Designing a minibinder against the thiamine biosynthesis protein ThiS

The target is bacterial ThiS, with the sequence: MSRGLQKRCKHVIKTLEEAAVTVTTNGKKIEVSGEISVSKLLEEAKVEMPEYVSVQLNDEMILRANFDTTLVKEGAVVEFLYYMGGGGRC

The starting binder, 71 residues long, is: PSKEEEREVNRIIYDVIQAYEDYMINEADIEKVMKVIKQELRKNGLELYSEEKLRRFLRRYLKALLRERAQ

Computed backbone of the complex, before any changes:
């Protein structure tokens, strides 16, 4: 009884860690582990110059001071904007 | 422009924006920030490639600042 319950819990934990949220970034969908911060999204999306990127979440620009506290939810549309290069050229 | 130049231009723009963030209130402030950015770029042997793109970018940034301040 106890062993079967532990295996089920471990399996459920593994499944939850695998997926939860789909985010569209510059028109390309990516999957991330649950609702994550904009800071974490920059890492997940492998943004080239994360220290100089601006982020628009659902048509609203997110101030850099709020990257750590702004959560990205299922179906969110995110635009990574640079003044020069990166997002604008690729 | 080289990748290194692109990085440097973006760095300078964001450094100036962060330095002036608390003082940006209206459209006239956007033009002041643009002048500072152009000056800093010239100091590094760089130039602004599109004033229109930068002005549009700063306008979005100002809108976000004003929204946050209204809370």
């Amino acid at each position: 009884m106890s062993r079967g319950l532990q295996k089920r819990c471990k399996h459920v934990i593994k499944t939850l860690e695998e997926a939860a949220v789909t985010v569209t970034t510059n028109g390309k969908k990516i999957e991330v582990s649950g609702e994550i911060s904009v800071s974490k999204l920059l890492e997940e999306a492998k943004v080239e110059m994360p220290e100089y990127v601006s982020v628009q979440l659902n048509d609203e620009m997110i101030l850099r001071a709020n990257f750590d506290t702004t959560l990205v939810k299922e179906g969110a549309v995110v635009e990574f904007l640079y003044y020069m290069g990166g997002g604008g050229r690729c | 422009p080289s990748k290194e130049e692109e990085r440097e231009v973006n760095r300078i723009i964001y450094d100036v924006i962060q330095a002036y963030e608390d003082y940006m209130i209206n459209e006239a402030d956007i033009e002041k920030v643009m002048k500072v950015i152009k000056q800093e770029l010239r100091k590094n042997g760089l130039e602004l490639y599109s004033e229109e793109k930068l002005r549009r970018f700063l306008r979005r940034y100002l809108k976000a600042l004003l929204r946050e301040r209204a809370q």

Nothing here is measured experimentally; all structures and effects on binding are computational predictions.

Is the binder improved by L48M, in one of its loops? It appears not; predicted binding is unchanged. Leucine and methionine are both nonpolar, and with neither does the binder settle into a reliable position on the target. The starting sequence remains the working design.

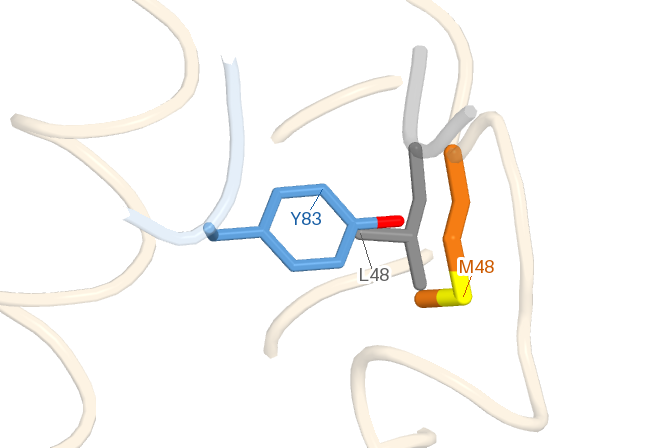
Binder replacement L48M near the target's Y83, with the old side chain gray, the new one orange and target residues blue. Each close-up shows one of several predicted models, with close polar atoms joined by dashes; the discussion ignores those that don't recur across predictions.

Would E6R in helix 1, with L54M in helix 3, make a stronger or a weaker candidate? Neither; it seems equivalent in the prediction. The working design has no dependable contacts for comparison, but the new R6 lies against the target's M84 and M54 against the target's Y83. These contacts bring no evident gain, and neither replacement is kept.

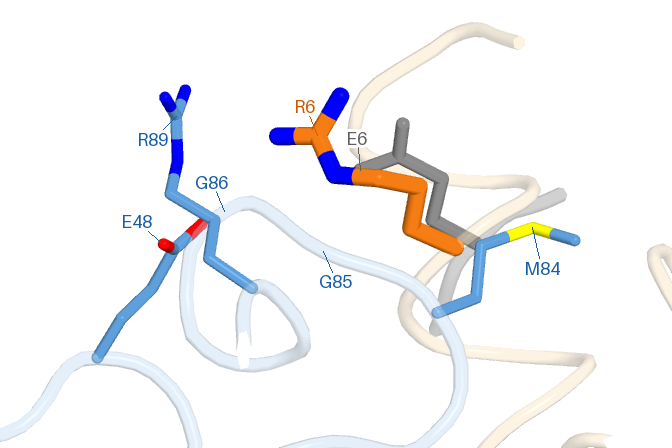
Binder replacement E6R with target residues E48, M84, G85, G86 and R89.

How does a design with V9T and I13V, both in helix 1, bind compared with the working design? It is predicted to bind more tightly. Where the placement was uncertain before, T9 now rests on the target's Y83 and M84, and V13 on that same tyrosine. These compact, branched side chains may let the helix sit close to the target's loop, though their shares of the gain cannot be separated. Both enter the working design.

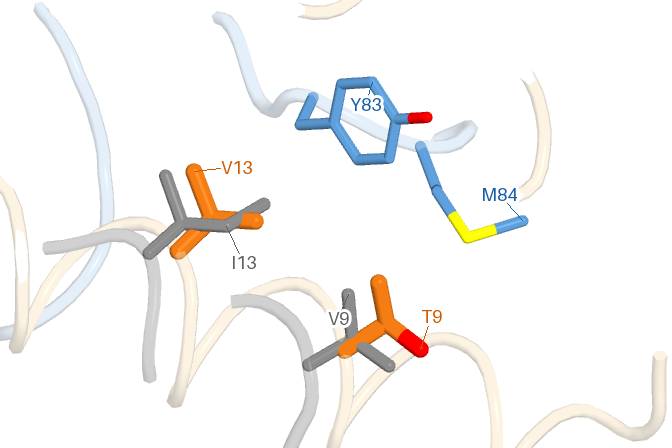
Binder replacements V9T and I13V with target residues Y83 and M84.

Should we expect K53F and F57T, in helix 3, to boost binding? No, expect a steep decline. The binder's K53 lay along the target's Y83 and hydrogen-bonded to its backbone, while F57 packed against the target's Y82 and Y83. Phenylalanine cannot make lysine's bond, and threonine offers far less surface than a ring. Either loss could explain why the binder no longer docks convincingly.

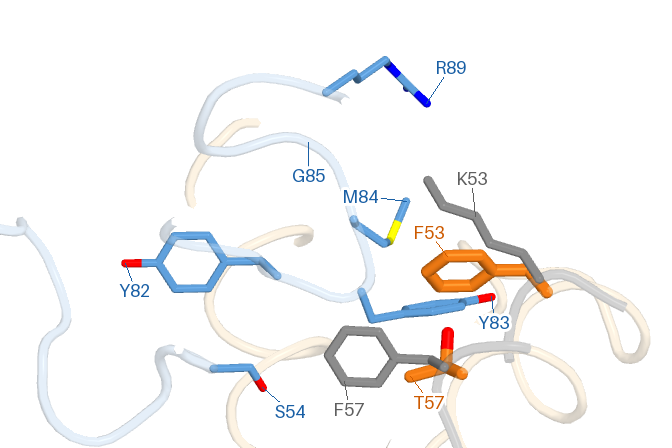
Binder replacements F57T and K53F, laid onto the earlier design's pose, with target residues S54, Y82, Y83, M84, G85 and R89.

Does R60L, in helix 3, make the binder stickier? Yes, much stickier by prediction. Both arginine and leucine touch the target's M61, so the partner stays the same while the chemistry changes. Leucine probably suits the nonpolar methionine better, and avoids holding a charge beside it. R60L joins the working design.

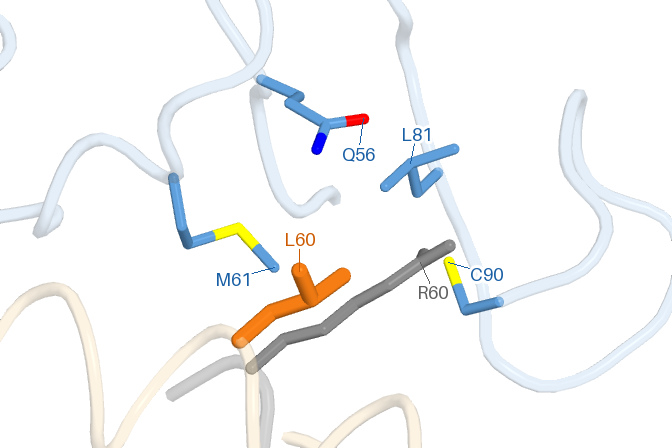
Binder replacement R60L with target residues Q56, M61, L81 and C90.

Is S50V in the loop, with R67Y in helix 3, an upgrade? No, a large predicted downgrade. The binder's position 50 keeps its backbone hydrogen bond to the target's Y83, but the neighboring Y49 loses its own backbone bond and packing there. The binder's R67 formed a salt bridge with the target's E60, whereas uncharged tyrosine finds no lasting partner. The damage could come from either site.

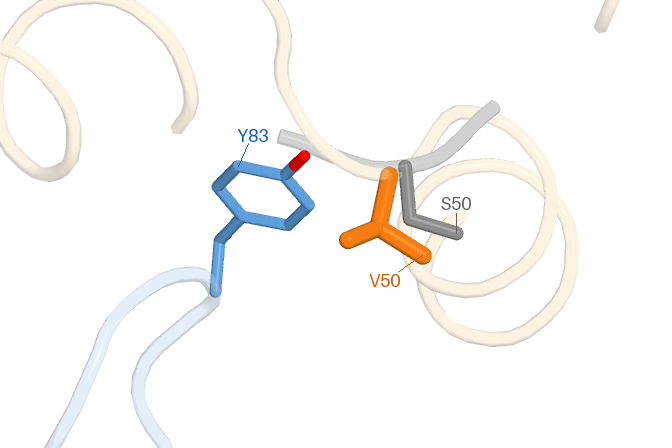
Binder replacement S50V with target residue Y83.

Is the binder improved by E6R in helix 1 together with F57Q in helix 3? It appears not; predicted binding worsens sharply. The binder's position 6 leaves the target's M84 for a salt bridge with the target's E48, and binder R7 and N10 gain contacts with target E51 and Y52, respectively. But where F57 packed on the target's L81, Y82 and Y83, polar glutamine only grazes the surface, and binder Y61 loses its hold on target S54. The new salt bridges probably cannot make up for the missing ring.

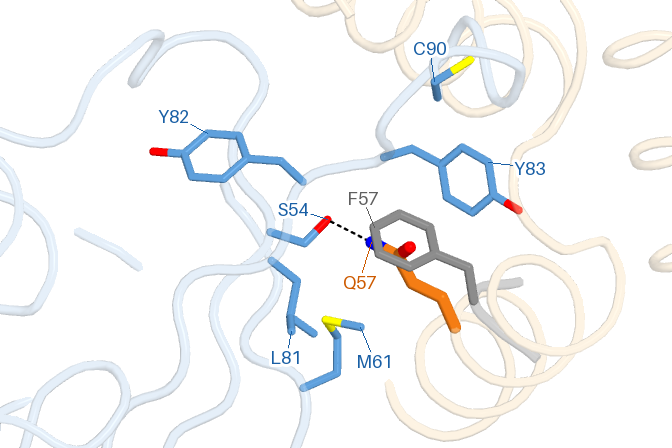
Binder replacement F57Q with target residues S54, M61, L81, Y82, Y83 and C90.

Would Y14F in helix 1, with L48F in the loop, give a stronger or a weaker candidate? Much weaker, the prediction suggests. Lacking tyrosine's hydroxyl, F14 still lies against the target's Y52 and R64 but loses the hydrogen bond to that arginine and the contact with target V53. The bulkier F48 moves from the target's Y83 to M84, and binder Y49 loses its backbone bond to the former and its packing on the latter. Both replacements plausibly contribute.

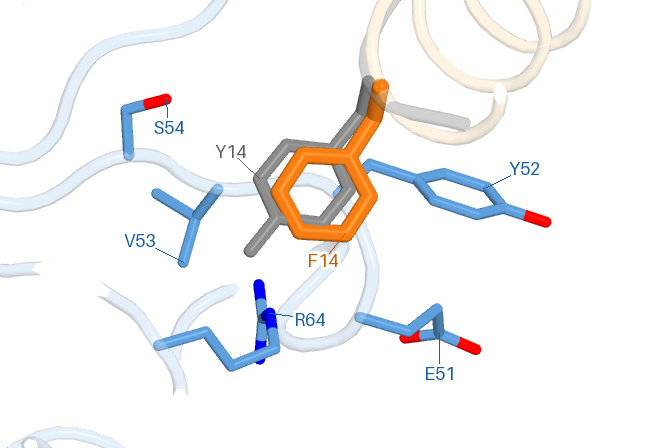
Binder replacement Y14F with target residues E51, Y52, V53, S54 and R64.

How does a design with R11M and D15N, in helix 1, compare with the working design? It binds more tightly in the model. Position 11 packs on the target's Y52 before and after, and position 15 only brushes that ring, so the contacts do not explain the gain. Removing charges beside an aromatic side chain may help. The working design takes both replacements.

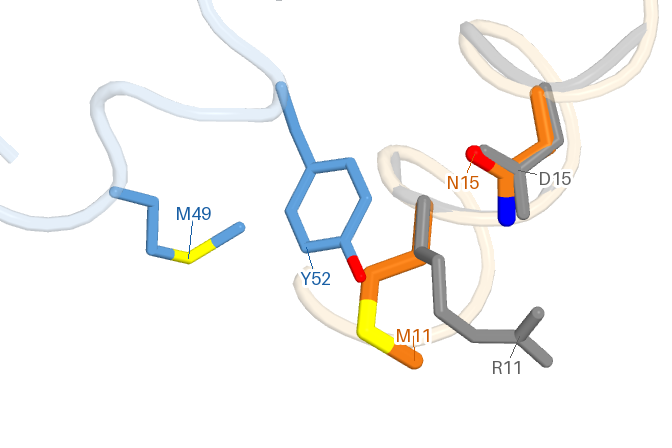
Binder replacements R11M and D15N with target residues M49 and Y52.

Should we expect a boost from E21L in helix 1 and Y61F in helix 3? Yes, a boost is likely. Position 21 hardly reaches the target's L63 either way. The binder's F61 keeps its packing on the target's M61 but gives up tyrosine's hydrogen bond to target S54 and its packing on S54 and L63; binder E68 also leaves that leucine. Meanwhile, binder R7 gains a salt bridge to target E48, and N15 settles onto target Y52. Less polar side chains may suit the nonpolar patch, or the binder may sit better overall. Both replacements carry forward.

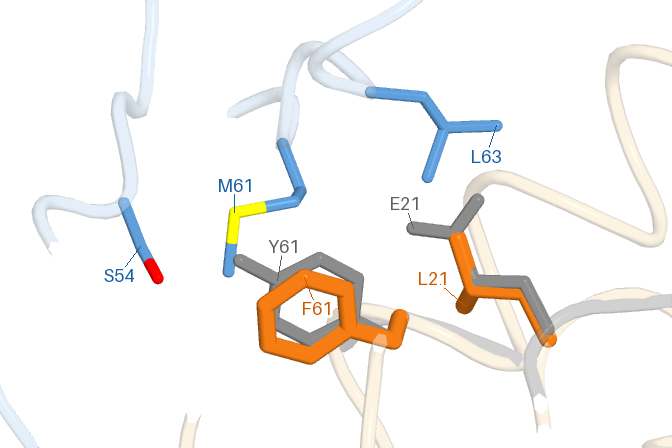
Binder replacements Y61F and E21L with target residues S54, M61 and L63.

Does F61L, in helix 3, make the binder stickier? No, it is predicted to be far less sticky. Leucine still touches the target's M61, and binder K3 and E68 gain contacts with target E48 and L63, respectively, although binder N15 slips off target Y52. Since tyrosine and phenylalanine both serve here, the position seems to need the size or flat face of an aromatic ring.

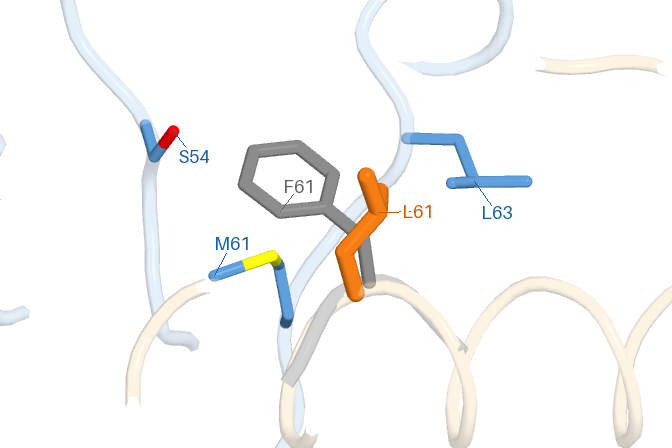
Binder replacement F61L with target residues S54, M61 and L63.

Is M11E in helix 1, with S50G in the loop, an upgrade? No, a computed downgrade. E11 keeps methionine's packing on the target's Y52 and adds a hydrogen bond to it, while G50 retains the backbone bond to target Y83. However, the salt bridge from binder R7 to target E48 disappears. A negative charge near this acidic target loop may be unwelcome, or glycine may loosen the binder's own loop.

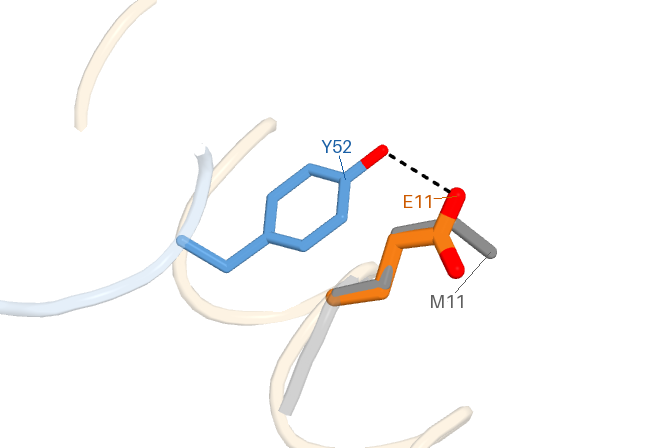
Binder replacement M11E with target residue Y52.

Is the binder improved by Y14L, in helix 1? It appears not; modelled binding worsens. Leucine keeps the contact with the target's Y52 but loses both the packing and the hydrogen bond to the target's R64. Tyrosine's reach and polar tip probably let it join the two, which also fits the earlier design containing phenylalanine here.

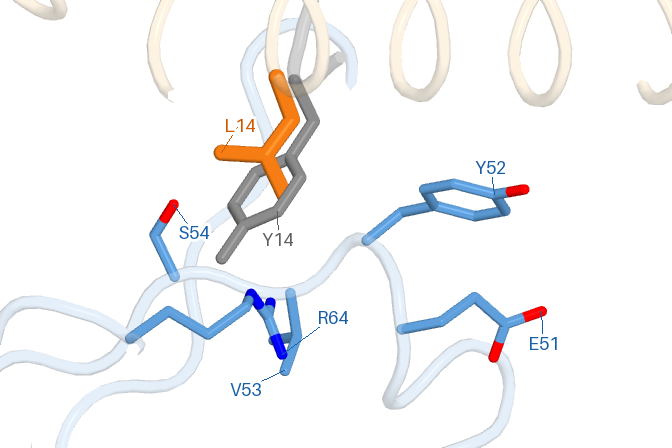
Binder replacement Y14L with target residues E51, Y52, V53, S54 and R64.

Would N10W in helix 1, with K53R in helix 3, make a stronger or a weaker candidate? Far weaker, it seems from the model. The binder's N10 hydrogen-bonded to the backbone of the target's Y83 and M84. Tryptophan keeps the packing on target Y82 and M84 and, along with binder M11, reaches target M49, but those bonds vanish. R53 stays against target Y83 without lysine's backbone bond, and binder N15 leaves target Y52. Added packing seems a poor trade for well-placed hydrogen bonds.

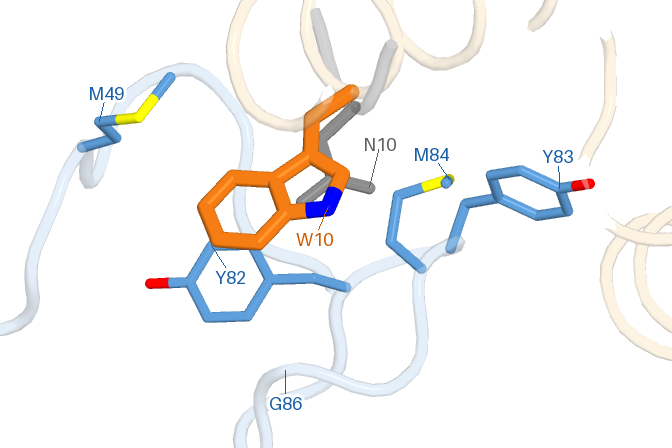
Binder replacement N10W with target residues M49, Y82, Y83, M84 and G86.

How does a design with N10I in helix 1 and S50W in the loop compare? It is predicted to bind much more weakly, with no reliable placement on the target. Isoleucine's side chain cannot reproduce asparagine's bonds to the backbone of target Y83 and M84. Tryptophan may also crowd the spot where the binder's S50 backbone bonded to target Y83, so the cause remains open.

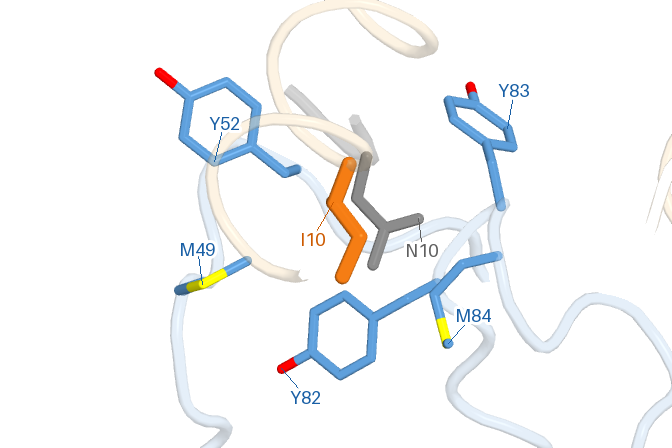
Binder replacement N10I with target residues M49, Y52, Y82, Y83 and M84.

Should we expect Q18W in helix 1 and L60R in helix 3 to boost binding? No, expect a large decline. W18 packs on the target's R64, which glutamine scarcely reached. R60 touches the target's M61 as leucine did, but binder F57 loses contact with target S54. Because R60L alone helped so much, its reversal is the likelier cause.

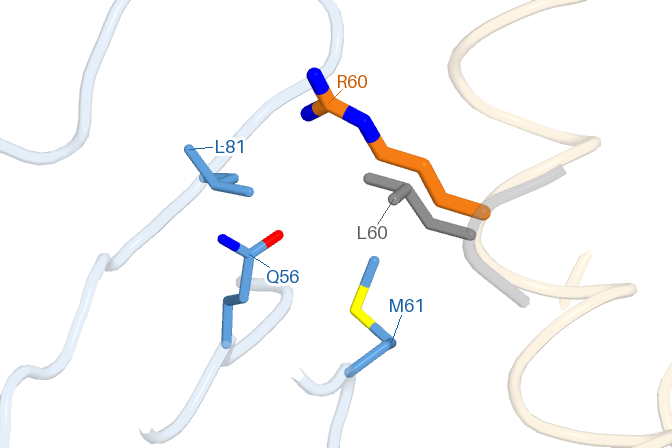
Binder replacement L60R with target residues Q56, M61 and L81.

Does L65A, in helix 3, make the binder stickier? No, it is predicted to be about equally sticky. Alanine all but loses leucine's contact with the target's L63, while binder L21 moves onto that residue and binder N15 leaves target Y52. L21 may be compensating. The working design keeps L65.

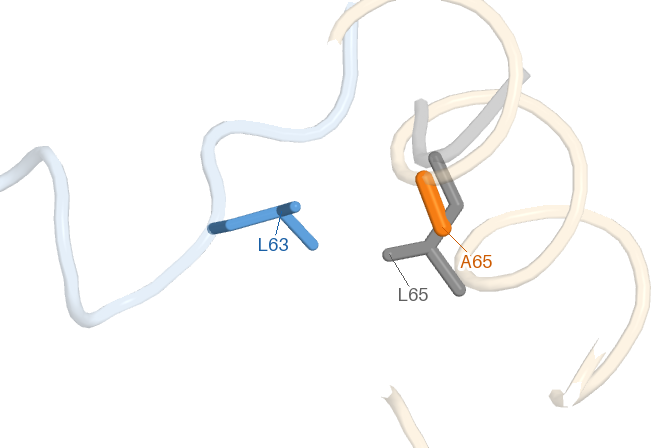
Binder replacement L65A with target residue L63.

Is L65V with E68W, both in helix 3, an upgrade? No, more of a sidegrade in the prediction. Valine packs on the target's L63 as leucine did, and W68 trades glutamate's hydrogen bond to target N66 for packing on the same leucine. This edge of the interface seems tolerant, and neither replacement is kept.

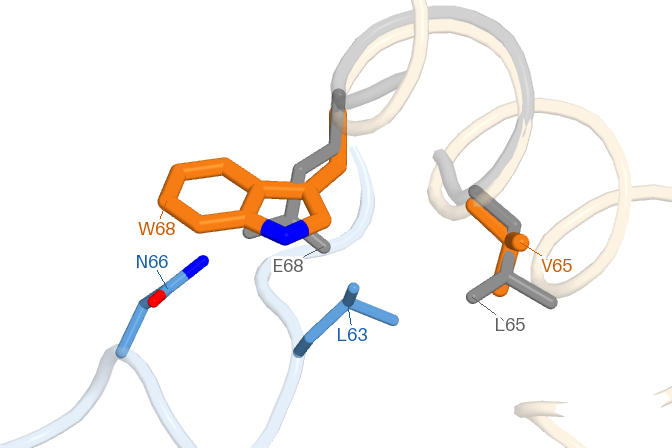
Binder replacements E68W and L65V with target residues L63 and N66.

The best design carries V9T, R11M, I13V, D15N, E21L, R60L and Y61F. It has a confidently modelled interface and is predicted to bind far better than the start. Its sequence is: PSKEEERETNMIVYNVIQAYLDYMINEADIEKVMKVIKQELRKNGLELYSEEKLRRFLRLFLKALLRERAQ

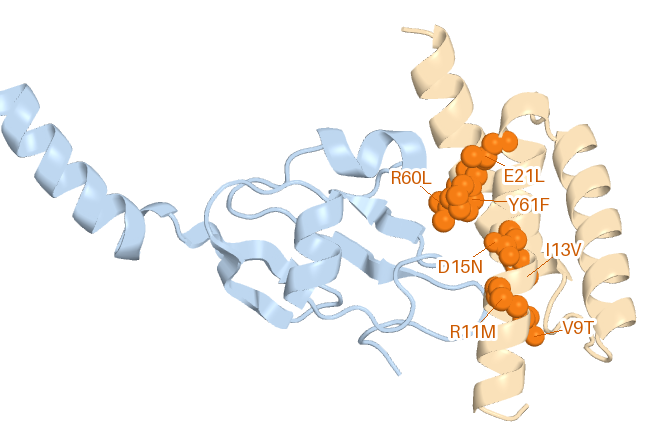
The whole final complex, with the target pale blue, the binder pale orange and side chains that differ from the start as orange spheres.

The predictions favor a binder that surrounds the target's Y82, Y83 and M84 with both packing and backbone hydrogen bonds. On the binder, that means compact T9 and V13, an aromatic F57, the hydrogen-bonding side chains of N10 and K53, and an undisturbed loop from L48 to S50. Most of this evidence comes from paired replacements, so individual roles are inferred.

Single replacements give clearer preferences: leucine at binder position 60 and an aromatic ring at 61 against the target's M61, and tyrosine at 14 spanning the target's Y52 and R64. The favored design also has uncharged binder residues 11 and 15 beside target Y52, and salt bridges from binder R7 and R67 to target E48 and E60, respectively. Binder positions 65 and 68 look flexible in what they accept. The predictions argue against placing a charge at binder position 60, shrinking the rings at 14, 57 or 61, or giving up hydrogen bonds to the target's backbone for extra bulk.